The binder, an antibody Fv, covered a surface of helices and neighbouring strands on an ABM domain-containing protein from Oscillospiraceae. The helices offered a mix of charged, amide and hydrophobic side chains, and the strands offered both side chains and backbone.

Target sequence: MLLLSVKYTARPGGGEKFVREITDSGILDAVRAEDGCISYDYYFSAESPDTVLLIEKWASPEQQEAHIQSAHMAELMNIKEKYILNTAVEKVVL

Starting design: VH: EVKLEESGGGLVQAGGSMKLSCVASGFEFSKFYMNWVRQSPEKGLEWVAEIRTKHKNYATHYAESVKGRFSISRDDSRSTVYLQMNNLRAEDTGIYYCTRIVPFLYFSIQYWGQGTSVTVSS VL: DIVLTQSPASLAVSPGQRATISCRPSESIKKDDQYLLNWFQQKPGQPPKLLIYAANFLRSGVPARFTGSGSGTDFSLNIHPMEEDDIAMYFCQQTLRRPYTFGGGTKLEIK

Co-folded model of the target and the binder:
């Protein structure tokens, strides 16, 4: 089982817009329907509203690699360009 | 399963032209940038050209050594990327690989085809 | 152009020992708190095979004895323990900025 912690730093006022657009576009539902997706959840920092945390759990590294190469994740990059200034990724094998 | 199959290589005289093709399968081709990379004993691995997606207006970029002579193009309906090579030189000899780059900056995962051989005789 | 200086050009390592291959970009290759450096293995007659991406992320299906490390302009690929199957050419690549450049390669052999 693989856990990822993805921290996004958004432009001022962009954190909520980023998550909303991913949700409204159907990307979030598409990711959650992927084979091996155990959970895929967005959170906002209580102390910094433009800090967005994504926690992902995948059944295997192979399924997570298929996820990052999916067409809907390529589309997510277009949304990310609008709102996100920095991305930090941590990966933990459970 | 992602597959990339290059074709169109062979022997060509210096000053001549050749068009390479790469047929892709196993992914939504139109959503991914495509690249050509070549390999020779003298120069090793060299990036040659990139073509972006419709979202990026099919923008193209070229290595300086091929700019003005090579043209990259794609046909999304056929899941195919092309490399038109003109005014070929001996230094263009090598194995040409088509590669797929995922547009995530921190996950630059690449898939490579088996390559097609290009020999430019003088 | 970002030049990748790869060393050594050739390396022989006894089975079970550690092989270390260095890649030094001419400038920082950092974007989004990640280093955009890939490591490839190439065996004769085959295309390059991705081992490690973003400097230290192991590609699925690649043995855990391969590790990537480094930061700034100093990166390494480590193979421990060395096995006969690891005999190959190894290349680093940066994808921060076009032209996407490669290191000159390291030939790894069994001592």
């Amino acid at each position: 089982m693989l856990l990822l912690s993805v921290k996004y730093t958004a432009r001022p006022g962009g954190g909520e817009k980023f998550v909303r657009e991913i949700t409204d576009s159907g990307i979030l539902d598409a990711v959650r329907a992927e084979d091996g997706c155990i959970s895929y959840d967005y959170y906002f920092s209580a102390e910094s509203p433009d800090t967005v945390l994504l926690i992902e759990k995948w059944a295997s590294p192979e399924q997570q690699e298929a996820h990052i190469q999916s067409a809907h994740m390529a589309e997510l990059m277009n949304i990310k360009e609008k709102y996100i200034l920095n991305t930090a990724v941590e990966k933990v094998v459970l | 399963e992602v597959k990339l199959e290059e074709s169109g290589g062979g022997l060509v005289q210096a000053g001549g032209s050749m068009k390479l093709s790469c047929v892709a399968s196993g992914f939504e081709f139109s959503k991914f940038y495509m690249n050509w990379v070549r390999q020779s004993p003298e120069k090793g691995l060299e990036w040659v050209a990139e073509i972006r997606t419709k979202h990026k207006n099919y923008a193209t970029h070229y290595a300086e050594s091929v700019k003005g002579r090579f043209s990259i193009s794609r046909d999304d309906s056929r899941s195919t990327v092309y490399l038109q090579m003109n005014n070929l030189r001996a230094e263009d000899t090598g194995i040409y690989y088509c590669t797929r780059i995922v547009p995530f900056l921190y996950f630059s995962i690449q898939y490579w085809g088996q390559g097609t051989s290009v020999t430019v005789s003088s | 152009d970002i030049v990748l200086t790869q060393s050594p050009a050739s390396l022989a390592v006894s089975p079970g020992q550690r092989a270390t291959i260095s890649c030094r970009p001419s400038e920082s290759i950092k974007k989004d708190d990640q280093y955009l450096l890939n490591w490839f293995q190439q065996k004769p007659g085959q295309p390059p095979k991705l081992l490690i991406y973003a400097a230290n992320f192991l590609r699925s299906g690649v043995p855990a004895r391969f590790t990537g490390s480094g930061s700034g302009t100093d990166f390494s690929l480590n193979i421990h323990p060395m096995e006969e199957d690891d005999i190959a050419m190894y290349f680093c690549q940066q994808t921060l900025r076009r032209p996407y450049t490669f290191g000159g390669g390291t030939k790894l052999e069994i001592k």

All structures were computed, and every statement about binding rests on a prediction rather than a measurement. Binder residues carry H: (heavy) or L: (light), target residues have no prefix, and numbering is sequential along each chain. Each variant was compared with its parent, the best design up to that point.

## Variant 1

H:F107M + L:R59Y + L:S60Y replaced a phenylalanine resting on Ile68, an arginine salt-bridged to Glu65, and a serine that hydrogen-bonded to Glu65 beside Pro61 and Glu62. Carrying these edits, the binder was predicted to be far weaker than the parent. No reliable pose emerged, though losing two polar partners of Glu65 plausibly contributed.

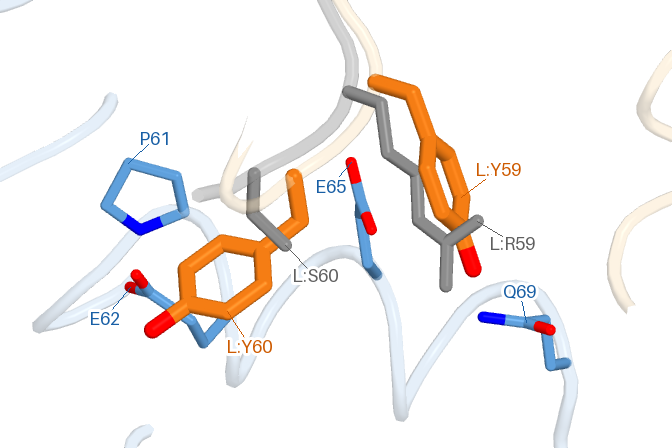
L:S60Y and L:R59Y overlaid on the parent's pose near Glu62 and Glu65, with old side chains gray, new ones orange and target residues blue. Only one of the repeated predictions is pictured each time, with dashes for its possible hydrogen bonds; the text follows the consensus of the predictions, so the two can differ.

## Variant 2

H:L105R + L:S60D changed a leucine grazing Met77 and the same serine. Against the parent, predicted binding was much weaker. The pose was uncertain, but either charge could have been unwelcome: arginine beside a methionine, or aspartate beside two glutamates.

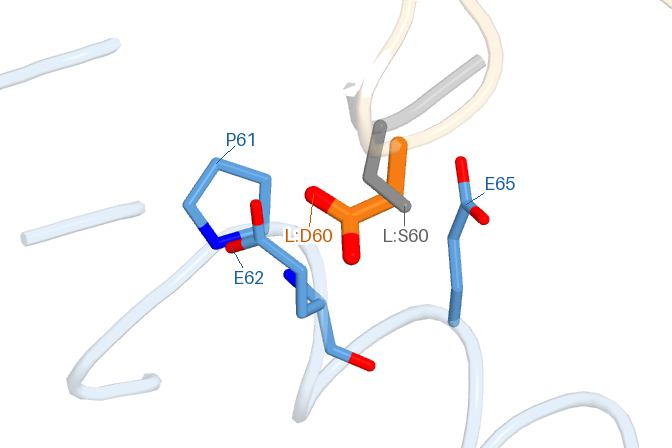
L:S60D overlaid on the parent's pose near Pro61, Glu62 and Glu65.

## Variant 3

H:H55T + H:F107H + L:L58N altered a histidine hydrogen-bonded to Asn78, the phenylalanine on Ile68 and a leucine brushing Glu65. This binder was a far weaker predicted hit than the parent. Without a dependable pose, the loss could not be traced to any one edit.

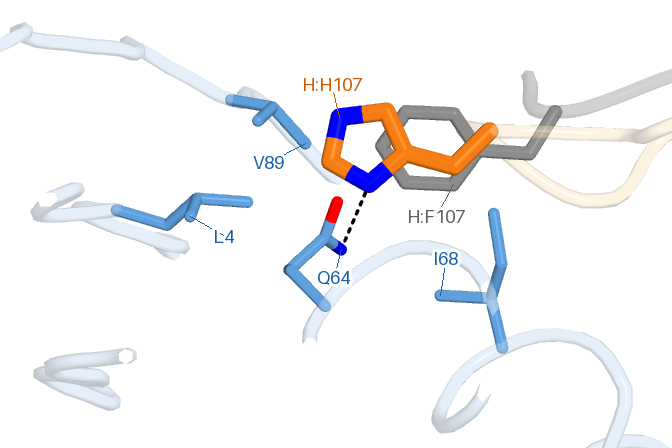
H:F107H with Leu4, Ile68 and Val89.

## Variant 4

H:I101M changed a CDR-H3 residue with no consistent target contact. In terms of predicted binding, it was neither a gain nor a loss. Methionine likewise stayed clear of the target, which probably explained the tolerance, although H:Val102 lost contact with Gln69. The parent was retained.

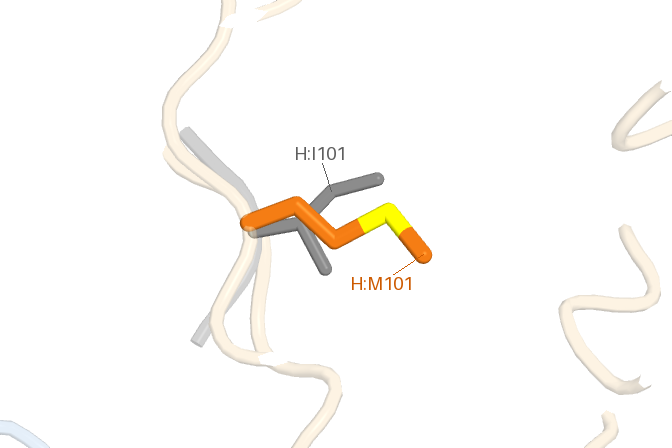
H:I101M, with no target residue near enough to draw.

## Variant 5

L:D33E + L:F57W + L:L58Y replaced residues lying against Ala88, against Lys91 and marginally against Glu65, respectively. With these edits, the binder was expected to be far stronger, and it became the parent.

L:Trp57 reached Leu4 and Val89 as well as Lys91, suggesting that its larger ring covered more hydrophobic strand surface. L:Glu33 and L:Tyr58 made only glancing contacts. L:Gln34 gained a hydrogen bond to the Val89 backbone, while those from H:His55 to Asn78 and L:Tyr53 to Lys91 disappeared. This comparison alone could not apportion credit.

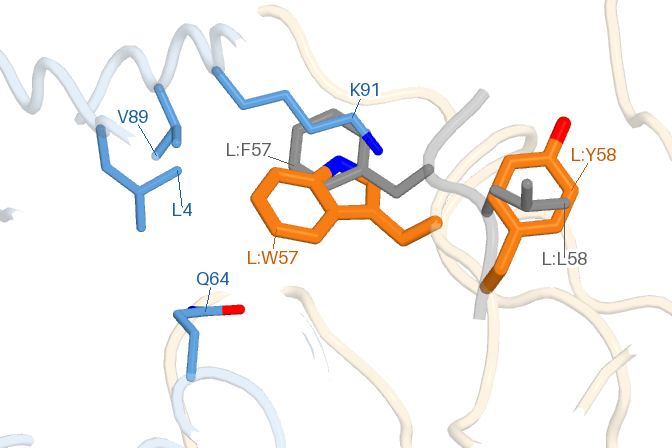
L:F57W and L:L58Y with Leu4, Val89 and Lys91.

## Variant 6

H:R100K + L:Y53L changed an arginine hydrogen-bonded to Gln69 and a framework tyrosine now resting on Ile68. Relative to the parent, computed binding was far weaker. No trustworthy pose was obtained; the shorter side chains may have failed to reach their helical partners.

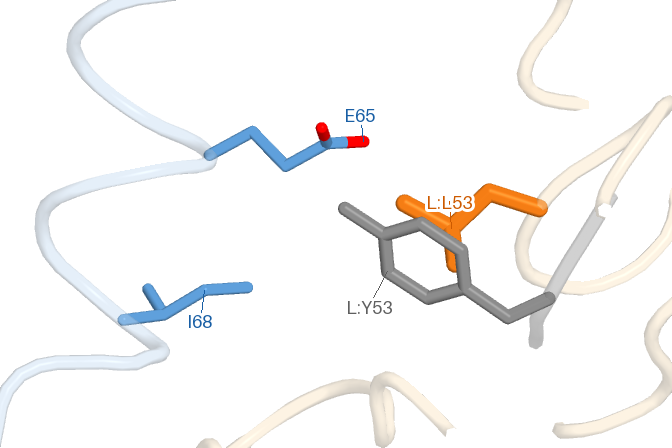
L:Y53L overlaid on the parent's pose near Glu65 and Ile68.

## Variant 7

L:W57F restored phenylalanine where tryptophan touched Leu4, Val89 and Lys91. The resulting binder was a weaker predicted hit than the parent. The smaller ring missed Leu4, and the backbone hydrogen bond from L:Asn56 to Lys91 was lost. This single reversion showed that tryptophan contributed to the earlier gain, probably through its longer reach.

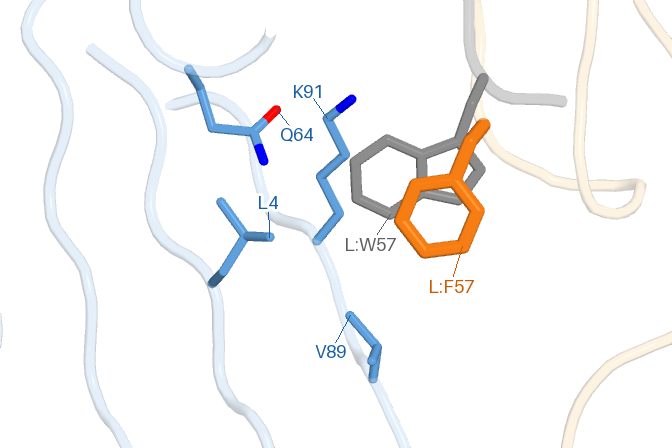
L:W57F with Leu4, Val89 and Lys91.

## Variant 8

H:F32Y + H:Y106W enlarged a ring lying on Gln69 and Ala71 and another skimming Lys80. For predicted binding, this was a large step backward. H:Tyr32 hydrogen-bonded to the backbone of Gln69 and Ala71, and H:Trp106 met Val89. These apparently useful contacts did not explain the decline.

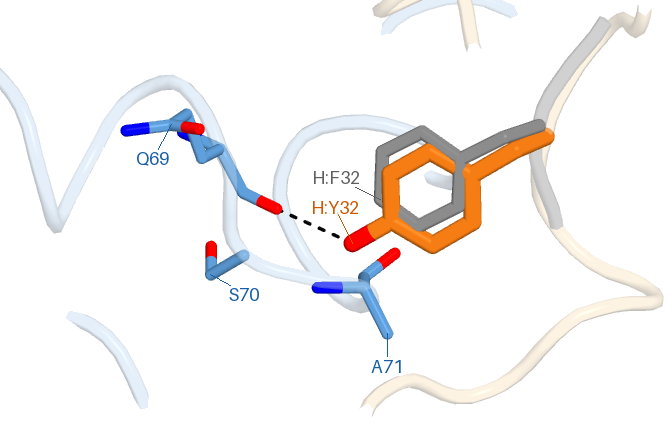
H:F32Y with Gln69, Ser70 and Ala71.

## Variant 9

L:S60L replaced the serine that touched Glu62 and formed a backbone hydrogen bond with Glu65. Carrying leucine, the binder was predicted to be much weaker than the parent. Both contacts survived, although L:Asn56 lost its bond to Lys91. Together with the tyrosine and aspartate variants, this suggested that the acidic site preferred a small, neutral, polar side chain.

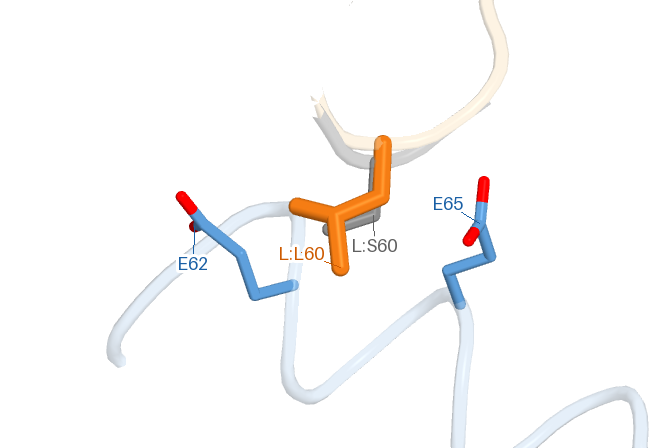
L:S60L with Glu62 and Glu65.

## Variant 10

H:K31Y + L:W57F exchanged a lysine that lay on Ala71 and salt-bridged to Glu75, along with the tryptophan on the strands. Against the parent, modelled binding was weaker. H:Tyr31 hydrogen-bonded to Glu75 and added contact with Ala74, while L:Phe57 again missed Leu4. Since L:W57F alone had a similar effect, the tyrosine showed no clear benefit or cost.

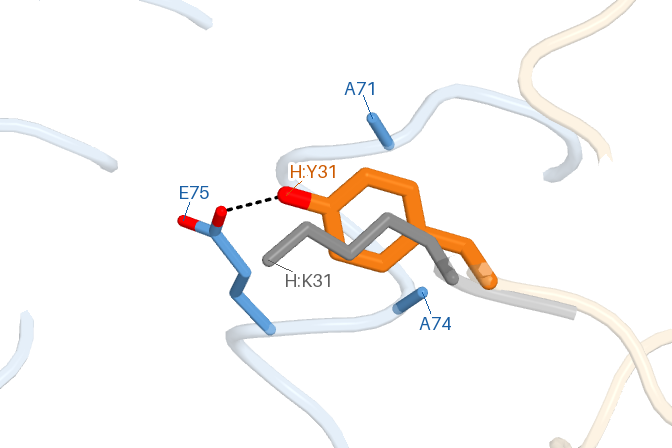
H:K31Y with Ala71, Ala74 and Glu75.

## Variant 11

L:Q34N + L:W57F shortened the glutamine bonded to the Val89 backbone and again replaced the tryptophan. This binder was a far weaker predicted hit than the parent. L:Asn34 only grazed Thr87, Ala88 and Val89, and the Leu4 contact vanished. The loss exceeded that of L:W57F alone, suggesting that asparagine was one methylene too short to make the bond.

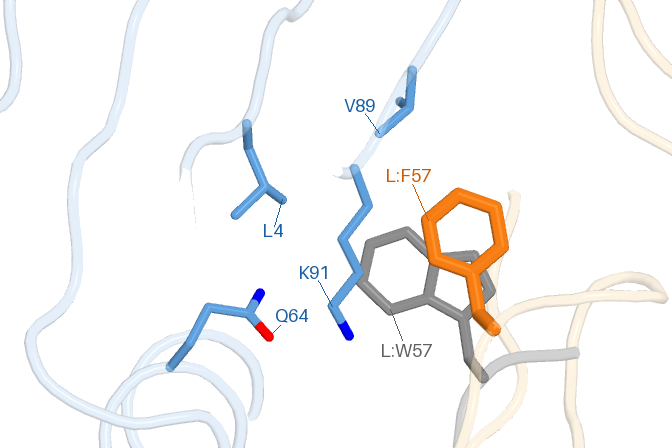
L:W57F with Leu4, Val89 and Lys91.

## Variant 12

H:K56H replaced the CDR-H2 lysine salt-bridged to Glu81. In terms of predicted binding, it was an improvement, and it became the parent. Histidine both hydrogen-bonded to Glu81 and packed against it. A compact ring may have fitted this helical site better than a flexible charged chain.

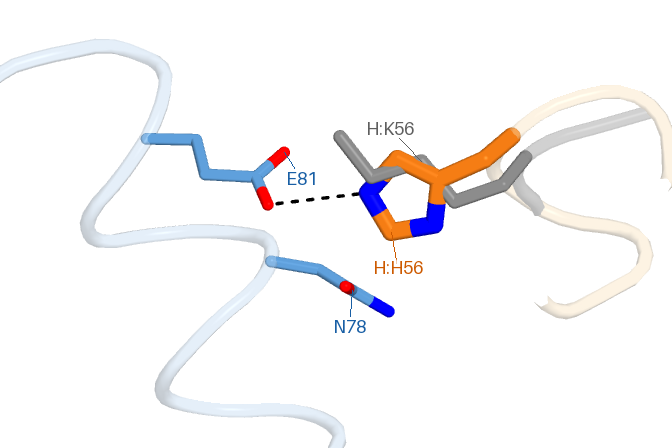
H:K56H with Asn78 and Glu81.

## Variant 13

H:H56K + L:N56D + L:Y58L changed that histidine, the asparagine whose backbone bonded to Lys91, and a tyrosine brushing Glu65 and Lys91. With these edits, the binder was expected to be weaker than the parent. The Glu81 salt bridge returned, L:Asp56 made no lasting contact, and L:Leu58 grazed only Glu65. Giving up histidine might alone have accounted for the decline.

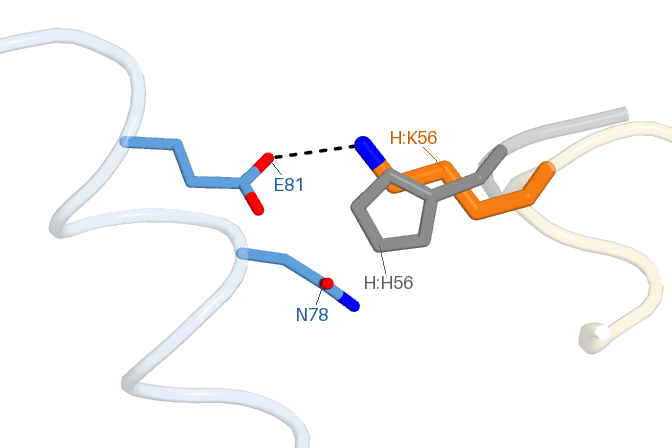
H:H56K with Asn78 and Glu81.

## Variant 14

H:K31A + H:H56K + L:N56S replaced the partners of Glu75, Glu81 and Lys91. Compared with the parent, predicted binding was far weaker. H:Ala31 touched only Ala71, H:Lys56 again paired with Glu81, and L:Ser56 scarcely met Lys91. Leaving Glu75 unpaired plausibly deepened the loss, although that edit was never tested alone.

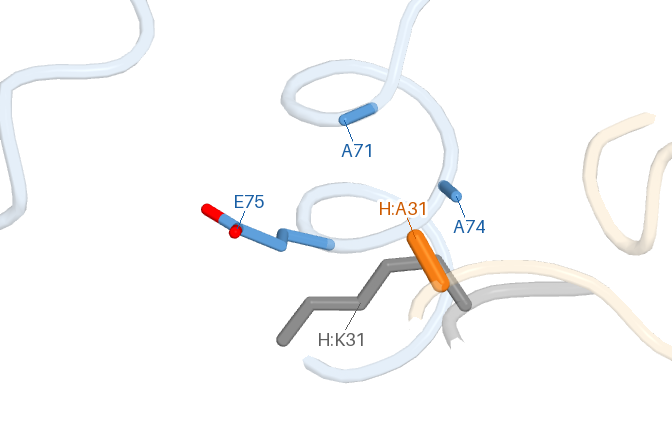
H:K31A with Ala71, Ala74 and Glu75.

## Variant 15

H:P103K + H:F104W changed adjacent CDR-H3 residues resting on Met77 and Ile68, respectively. This binder was a stronger predicted hit than the parent, and both edits were kept. H:Lys103 merely brushed Met77, whereas H:Trp104 spanned Leu4, Ile68 and Met77. H:Leu105 gained contacts with Met77 and Thr87, and H:Tyr106 with Thr87. Fuller hydrophobic packing was a likely cause, but removing proline may also have let the loop settle differently.

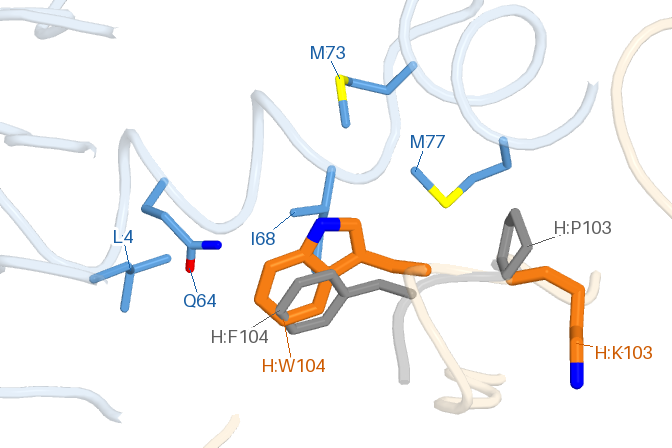
H:F104W and H:P103K with Leu4, Ile68 and Met77.

## The final design and the target's preferences

Variant 15 was the best overall, with a confidently modelled interface and far stronger predicted binding than the start. It carried H:K56H + H:P103K + H:F104W + L:D33E + L:F57W + L:L58Y.

Final design: VH: EVKLEESGGGLVQAGGSMKLSCVASGFEFSKFYMNWVRQSPEKGLEWVAEIRTKHHNYATHYAESVKGRFSISRDDSRSTVYLQMNNLRAEDTGIYYCTRIVKWLYFSIQYWGQGTSVTVSS VL: DIVLTQSPASLAVSPGQRATISCRPSESIKKDEQYLLNWFQQKPGQPPKLLIYAANWYRSGVPARFTGSGSGTDFSLNIHPMEEDDIAMYFCQQTLRRPYTFGGGTKLEIK

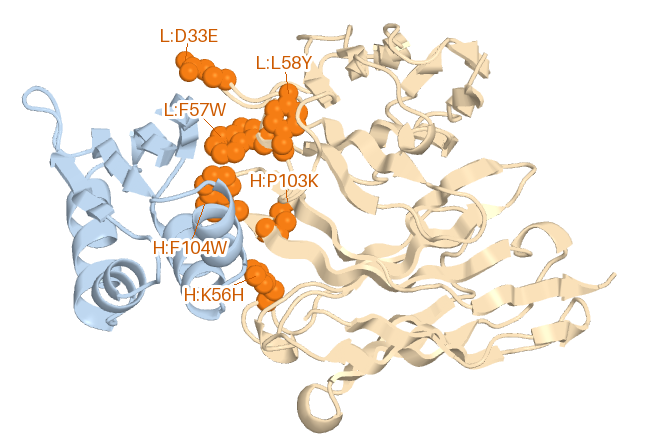
The whole final complex, with the target pale blue, the binder pale orange and side chains that differ from the start as orange spheres.

The predictions favored large hydrophobic side chains over Leu4, Ile68, Met77 and Val89. The evidence was clearest for L:Trp57, while H:Trp104 gained only as part of a pair. Alongside them, H:Leu105 covered Val6, Tyr8, Met77, Thr87 and Val89.

Around this core, the predictions favored well-fitted polar partners: H:His56 for Glu81, full-length L:Gln34 near Val89, and small, neutral L:Ser60 at Glu65. Less direct evidence supported keeping L:Arg59 at Glu65, H:Arg100 at Gln69, L:Asn56 at Lys91, and a side chain at H:31 able to bond with Glu75. The changes to avoid were bulk or negative charge at L:60, a smaller ring at L:57 and a shorter amide at L:34. Aromatic bulk was no general remedy, since enlarging H:Phe32 and H:Tyr106 together sharply weakened predicted binding.